Mutating a minibinder against ribosomal protein L30e

The target is 50S ribosomal protein L30e from a Thermoplasmata archaeon.

Target sequence: MNAVDIIRNLSRQGKVLYGADQARKSLERGIEVKLIIMAKNCPKDKREKIEKLAVERKVPIYYYDDTAENLGILCGKPFVVTTLTVLDNGSVDISPLLSGVSNYE

Starting minibinder sequence: NPEEKQLRDDAEVAKLVAKAKKAKDLANILIKFGSGLNINHALYLISKQFKSKKKLKEFFDEAAEVVKKEDPENYQDVKEAAEELLQLL

Backbone model:
């Protein structure tokens, strides 16, 4: 199952939040986050803040290789999505997205 | 049924945004449909009506001030969603 299919299934079957500020708040509050998915054009200041928090919380980030507009379409939302926060993957196997995670040693 | 309700909200938000002329009209939509999904939807549709990022920001700022006064619980969500969208434009 490729990344596009996994993300689509997460948006339908999982428990997810939309937007960079929701991702930031979840990480700041210590909510268990399984994965963050980030569009290519997520604003730099929001991306860098989320990246710092995700390192601190040991939360993987998958970098979706397309725009927030296309991520929104993929999620079936009538708006742009810069960041998708996965709280619960349900029955969706996210391990293929985790292999792309960079945990620099 | 939450999925059916969201589809109805999507349709109603789109209908009301199409008729919106002033920032107060946007603010009333944001207050009526105060969920994060509906806020993002309304702001995105409004953004398509503007050619100028500066004028769009002014419109969003004016609407957010109405939300601050009339529905302060949603003010921060509106402000943050508007900022994020403006950064993409």
């Amino acid at each position: 199952m490729n990344a596009v299919d996994i993300i689509r299934n997460l948006s339908r079957q999982g428990k997810v939040l939309y937007g960079a500020d929701q991702a930031r708040k979840s990480l700041e509050r210590g909510i268990e986050v399984k994965l963050i998915i980030m569009a290519k054009n997520c604003p730099k200041d929001k991306r860098e803040k989320i990246e710092k928090l995700a390192v601190e919380r040991k939360v993987p980030i998958y970098y979706y290789d397309d725009t927030a507009e296309n991520l929104g379409i993929l999620c079936g939302k009538p708006f742009v999505v810069t960041t998708l926060t996965v709280l619960d993957n349900g029955s969706v196997d996210i391990s293929p997205l985790l292999s792309g995670v960079s945990n620099y040693e | 049924n939450p999925e059916e309700k969201q589809l109805r909200d999507d349709a109603e938000v789109a209908k009301l945004v199409a008729k919106a002329k002033k920032a107060k009209d946007l603010a009333n939509i944001l207050i009526k449909f105060g969920s994060g999904l509906n806020i993002n939807h309304a702001l995105y549709l409004i953004s398509k009506q503007f050619k100028s990022k500066k004028k769009l920001k002014e419109f969003f700022d004016e609407a957010a001030e109405v939300v601050k006064k009339e529905d302060p619980e949603n003010y921060q969500d509106v402000k943050e969603a508007a900022e994020e969208l403006l950064q993409l434009l």

All structures and binding changes described here are computational predictions, not experimental observations.

Is p.Asn40Phe likely to hurt the interaction with the target? Yes, it is predicted to hurt it badly. In the starting design, Asn40 on the binder's third helix rests against target Phe79. With phenylalanine there, the binder can no longer be placed reliably on the target, perhaps because the ring is too bulky. The starting design remains the current lead.

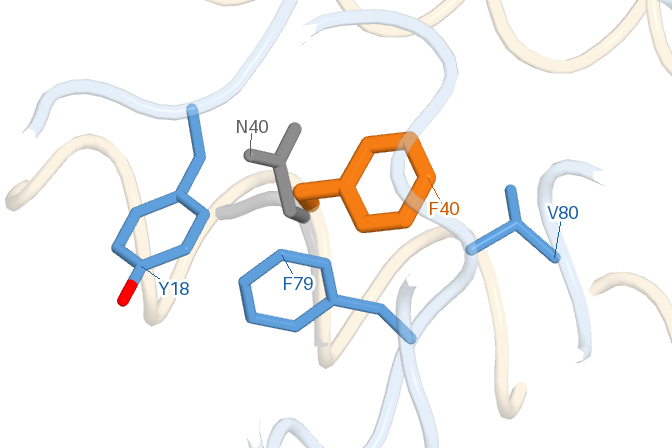
The p.Asn40Phe variant overlaid on the earlier pose, with the old side chain in gray, the new one in orange and target Tyr18, Phe79 and Val80 in blue. The close-ups each come from a single predicted structure, whose polar contacts are dashed; the text follows the consensus of the predictions, so the two can differ.

Would the p.Glu84Thr variant hurt the binder's grip? Yes, it is expected to weaken binding. Glu84, on the binder's fifth helix, nestles against target Gly19, Ala20, Lys46 and Thr82, hydrogen bonding to Thr82 and the Ala20 backbone. Threonine only grazes target Pro43, Lys46 and Thr82, and seems too short to keep those bonds. Binder Glu80 also loses its salt bridge to target Lys25.

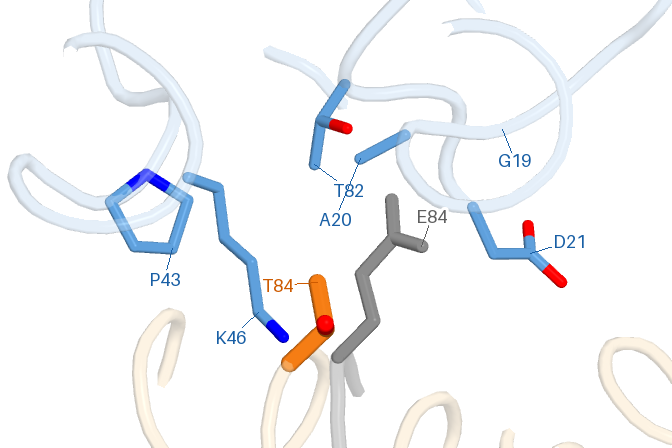
The p.Glu84Thr site with target Gly19, Ala20, Asp21, Pro43, Lys46 and Thr82.

Does p.Leu85Asn strengthen or weaken the complex? It weakens the modelled complex greatly. Leu85, also on the fifth helix, only brushes target Val80, yet the variant has no dependable binding arrangement. So slight a contact hardly explains the loss; the leucine may instead support the binder's own fold.

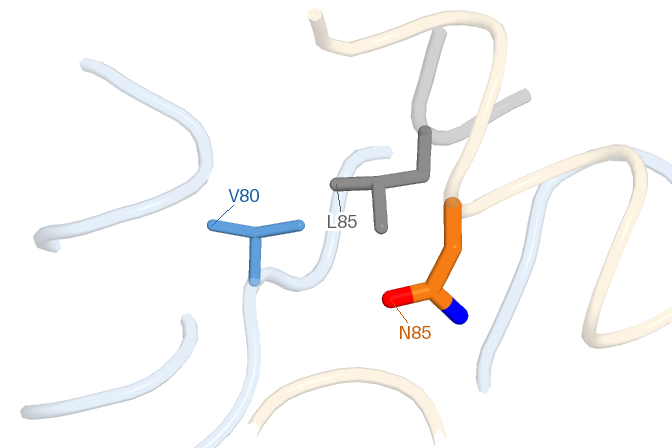
The p.Leu85Asn site beside target Val80.

If you tried p.Asp77Gln in the binder, what would you anticipate for binding? A steep decline is predicted. Asp77 on the fifth helix forms a salt bridge with target Lys25. Neutral glutamine cannot supply that charge pairing, which may contribute, but the variant's placement is too uncertain to show new contacts.

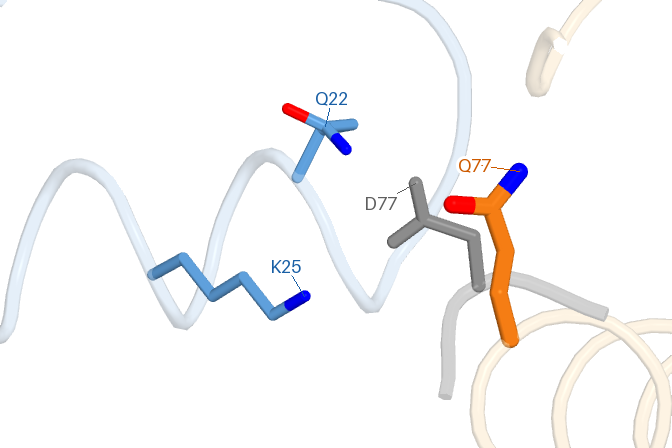
The p.Asp77Gln site with target Gln22 and Lys25.

Is the effect of p.Asn40Val on affinity positive, negative or null? Strongly negative, by prediction. Where binder Asn40 lies against target Phe79, valine leaves no trustworthy picture of the complex. It branches close to the backbone, which could be awkward at this spot in the helix.

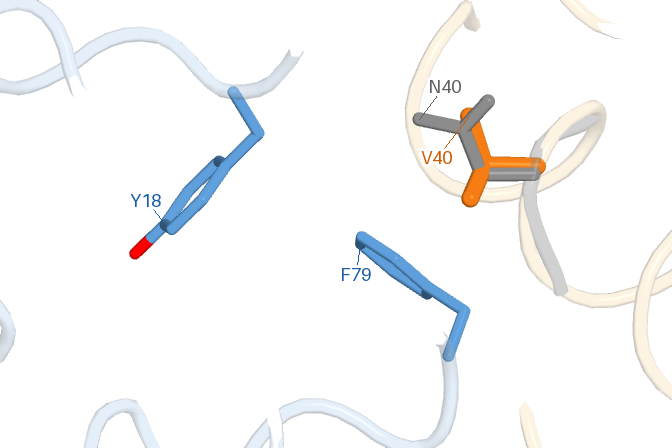
The p.Asn40Val variant overlaid on the earlier pose, with target Tyr18 and Phe79.

Is p.Leu37Glu likely to harm the interaction? No, it is predicted to help. Leu37 on the third helix leans on target Tyr18 and Phe79. Glutamate keeps those contacts and also reaches target Lys77 to form a salt bridge. Its hydrocarbon stem apparently covers the rings while its charged tip finds a partner. An unfavorable approach between binder Glu83 and target Asp45 disappears too. This variant becomes the current lead.

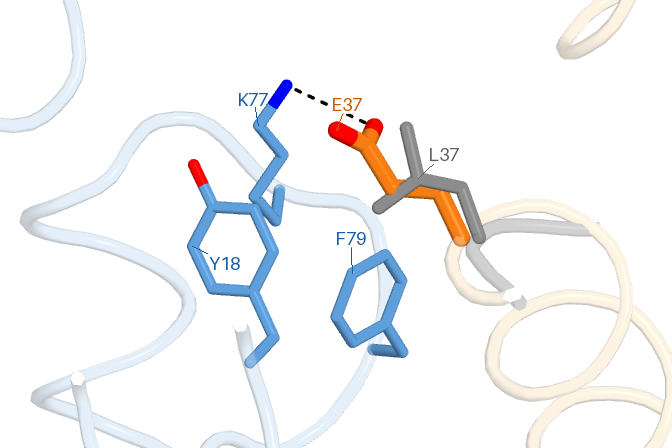
The p.Leu37Glu site with target Tyr18, Lys77 and Phe79.

Would p.Asn40Phe hurt the binder's grip now that Glu37 is in place? Yes, predicted binding is much weaker. The phenylalanine touches target Phe79, as the asparagine does, while binder Asp10 gains contact with target Pro78 and binder His41 with target Phe79. These added contacts do not explain the decline, though accommodating a rigid ring may cause strain.

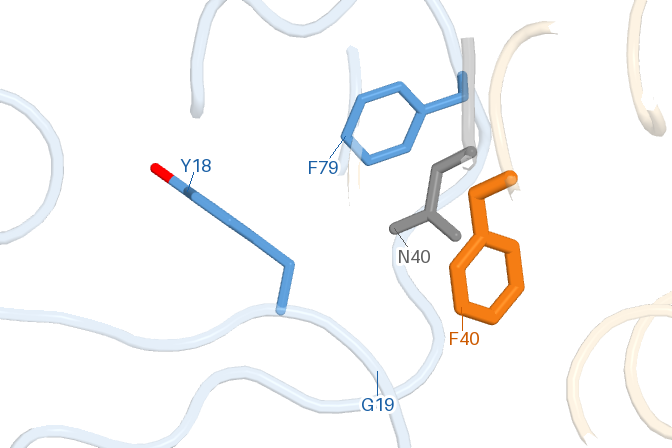
The p.Asn40Phe site with target Tyr18, Gly19 and Phe79.

Does p.Asn40Gly strengthen or weaken the complex? It is computed to weaken it severely, and no convincing bound structure emerges. Glycine removes the side chain that meets target Phe79 and tends to destabilize helices, so either effect could be responsible.

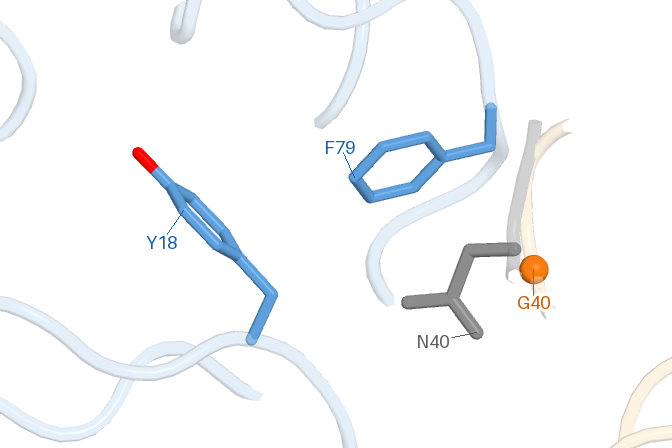
The p.Asn40Gly site with target Tyr18 and Phe79.

If you tried p.Gln87Trp, what outcome would you expect? A large decline in predicted binding. Gln87, near the end of the fifth helix, sits against target Pro43 and hydrogen bonds to target Asp45. Tryptophan contacts target Cys42 and Pro43 but gives up that bond. Its bulk may also disturb its neighbors: binder Glu84 loses packing against target Gly19 and Ala20, and binder Leu88 against target Asn41.

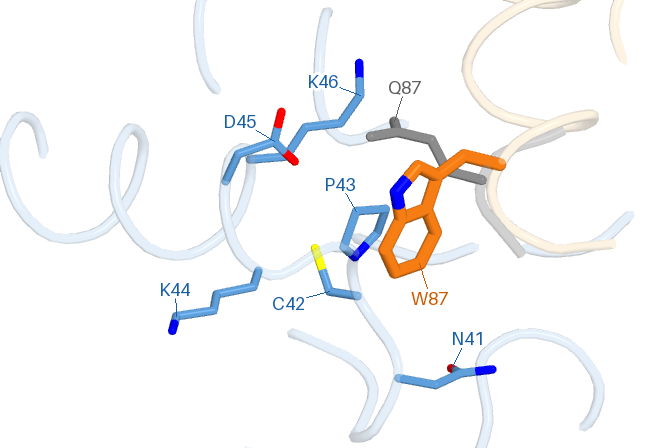
The p.Gln87Trp site with the target stretch from Asn41 to Lys46.

Is the effect of p.Glu37Val on affinity positive, negative or null? The predicted effect is negative. Valine still meets target Tyr18 and Phe79, but the contact and salt bridge with target Lys77 are gone. Since leucine and valine both trail glutamate here, the charge pairing is probably what sets it apart. The current lead keeps Glu37.

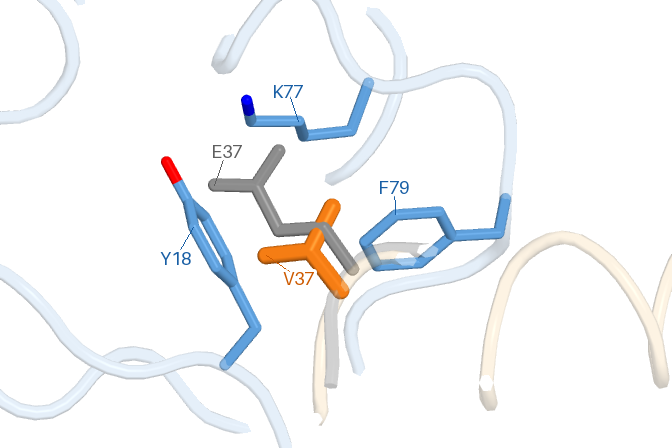
The p.Glu37Val site with target Tyr18, Lys77 and Phe79.

Is p.Asp77Ile likely to hurt the interaction? Yes, it is expected to. Isoleucine forfeits the salt bridge to target Lys25 and finds no lasting contact of its own. A new hydrogen bond from binder Tyr44 to target Glu69 apparently does not compensate. With both polar and hydrophobic neutral replacements faring worse, the negative charge seems to matter.

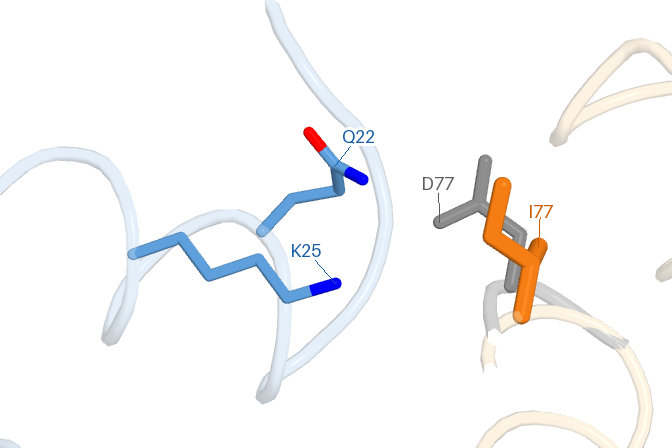
The p.Asp77Ile site with target Gln22 and Lys25.

Would the p.Asn40Met variant loosen the binder's grip? No, binding is predicted to hold about steady. Methionine preserves the contact with target Phe79. Binder His41 now touches that ring as well, while binder Glu83 comes near the like charge of target Asp45. A flexible, unbranched chain seems acceptable here, but the current lead keeps Asn40.

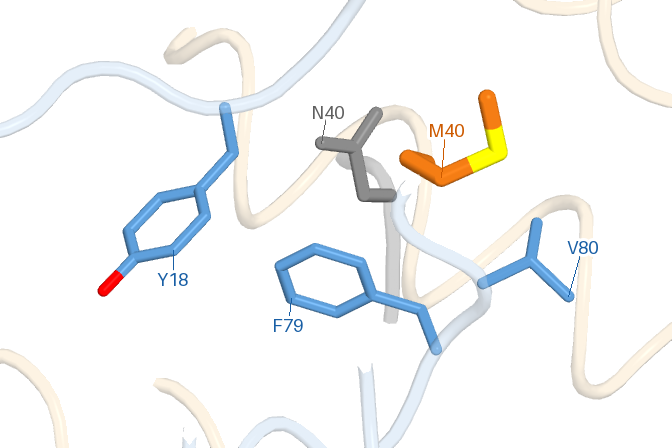
The p.Asn40Met site with target Tyr18, Phe79 and Val80.

Does p.Glu80Leu strengthen or weaken the complex? It weakens it in the prediction. Glu80 on the fifth helix forms salt bridges with target Arg24 and Lys25, despite lying against negatively charged target Asp21. Leucine keeps the Asp21 contact without the repulsion but loses the bridges, and binder Glu84 stops packing against target Lys46. The attraction to the basic residues appears to outweigh the cost of the nearby acid.

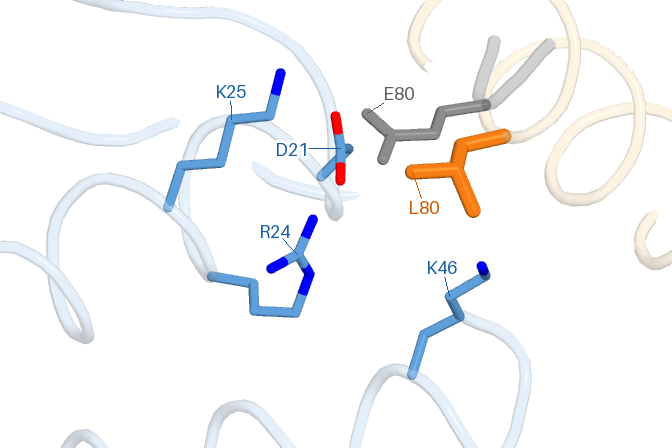
The p.Glu80Leu site with target Asp21, Arg24, Lys25 and Lys46.

If you tried p.Asn40Gln, what would you anticipate? Essentially no change in predicted binding. Glutamine retains the contact with target Phe79, adds one with target Tyr18 and hydrogen bonds to that residue's backbone. The cost of ordering a longer side chain may offset these gains. The mutation is not carried forward.

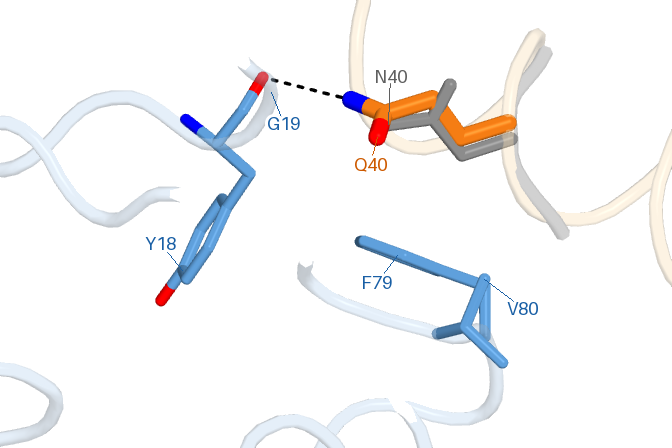
The p.Asn40Gln site with target Tyr18, Gly19, Phe79 and Val80.

Is the effect of p.His41Asn on affinity positive, negative or null? It is computed to be sharply negative. His41 on the binder's third helix lies against target Pro78, and so does its replacement, so the contacts leave the drop unexplained. One possibility is that histidine's flat ring fits against proline better than a small amide does.

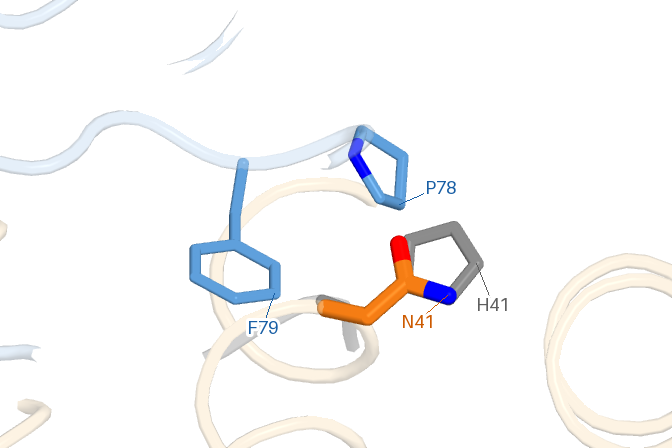
The p.His41Asn site with target Pro78 and Phe79.

Is p.Asp10Phe likely to harm the interaction? No, the prediction is that it helps. Asp10 on the binder's first helix only skims target Pro78, whereas phenylalanine settles against both Pro78 and Phe79. An aromatic ring plausibly suits this nonpolar patch of loop better than a carboxylate that prefers water. The mutation joins p.Leu37Glu in the current lead.

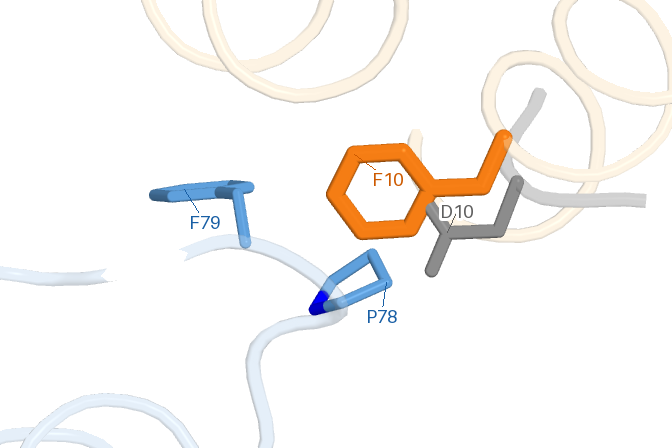
The p.Asp10Phe site with target Pro78 and Phe79.

Would the p.Gly36Leu variant hurt the binder's grip? No, it is expected to improve it. Gly36 on the third helix has no consistent contact with the target, while leucine reaches target Gln22. The gain could come from that added packing, from replacing glycine with a better helix former, or from both. This mutation is kept as well.

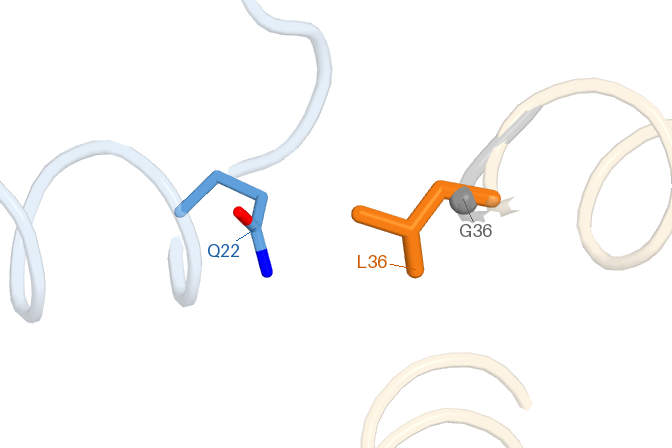
The p.Gly36Leu site beside target Gln22.

The best design overall is p.Asp10Phe + p.Gly36Leu + p.Leu37Glu. It is predicted to bind far better than the starting design, and its interface is modelled with confidence.

Final sequence: NPEEKQLRDFAEVAKLVAKAKKAKDLANILIKFGSLENINHALYLISKQFKSKKKLKEFFDEAAEVVKKEDPENYQDVKEAAEELLQLL

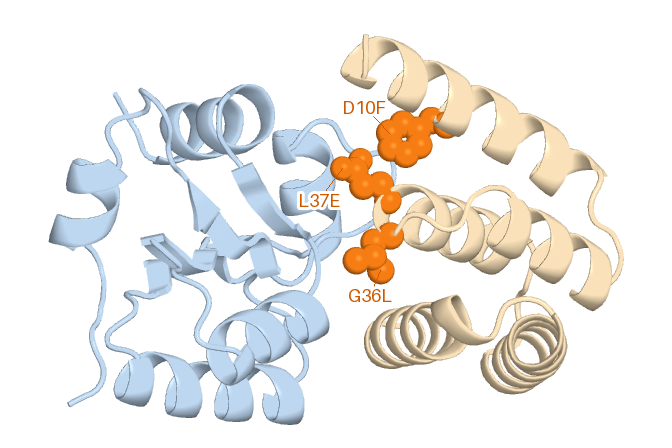
The final complex, with the target in pale blue, the binder in pale orange and side chains that differ from the start as orange spheres.

The predictions favor a binder that covers the target loop from Lys77 to Val80, largely with rings. In the final design, binder Phe10 and His41 meet target Pro78, while binder Tyr44 lies on target Phe79 and Val80 and hydrogen bonds to target Glu69. Binder position 37 does best with glutamate, which packs against target Tyr18 and Phe79 while pairing with target Lys77. Leucine at binder position 36 extends the interface to target Gln22. At binder position 40, asparagine, glutamine and methionine do about equally well, whereas phenylalanine, valine and glycine are strongly disfavored.

Along the binder's fifth helix, the predictions favor acids: Asp77 for target Lys25, Glu80 for target Arg24 and Lys25, and Glu84 for hydrogen bonds to target Ala20 and Thr82. Binder Gln87 bonds to target Asp45, and binder Leu88, though never varied, packs against target Asn41, Pro43, Val80 and Thr82. The changes to avoid are neutralizing those acids, putting tryptophan at position 87, and replacing binder His41 or Leu85 with asparagine, even though Leu85 scarcely meets the target.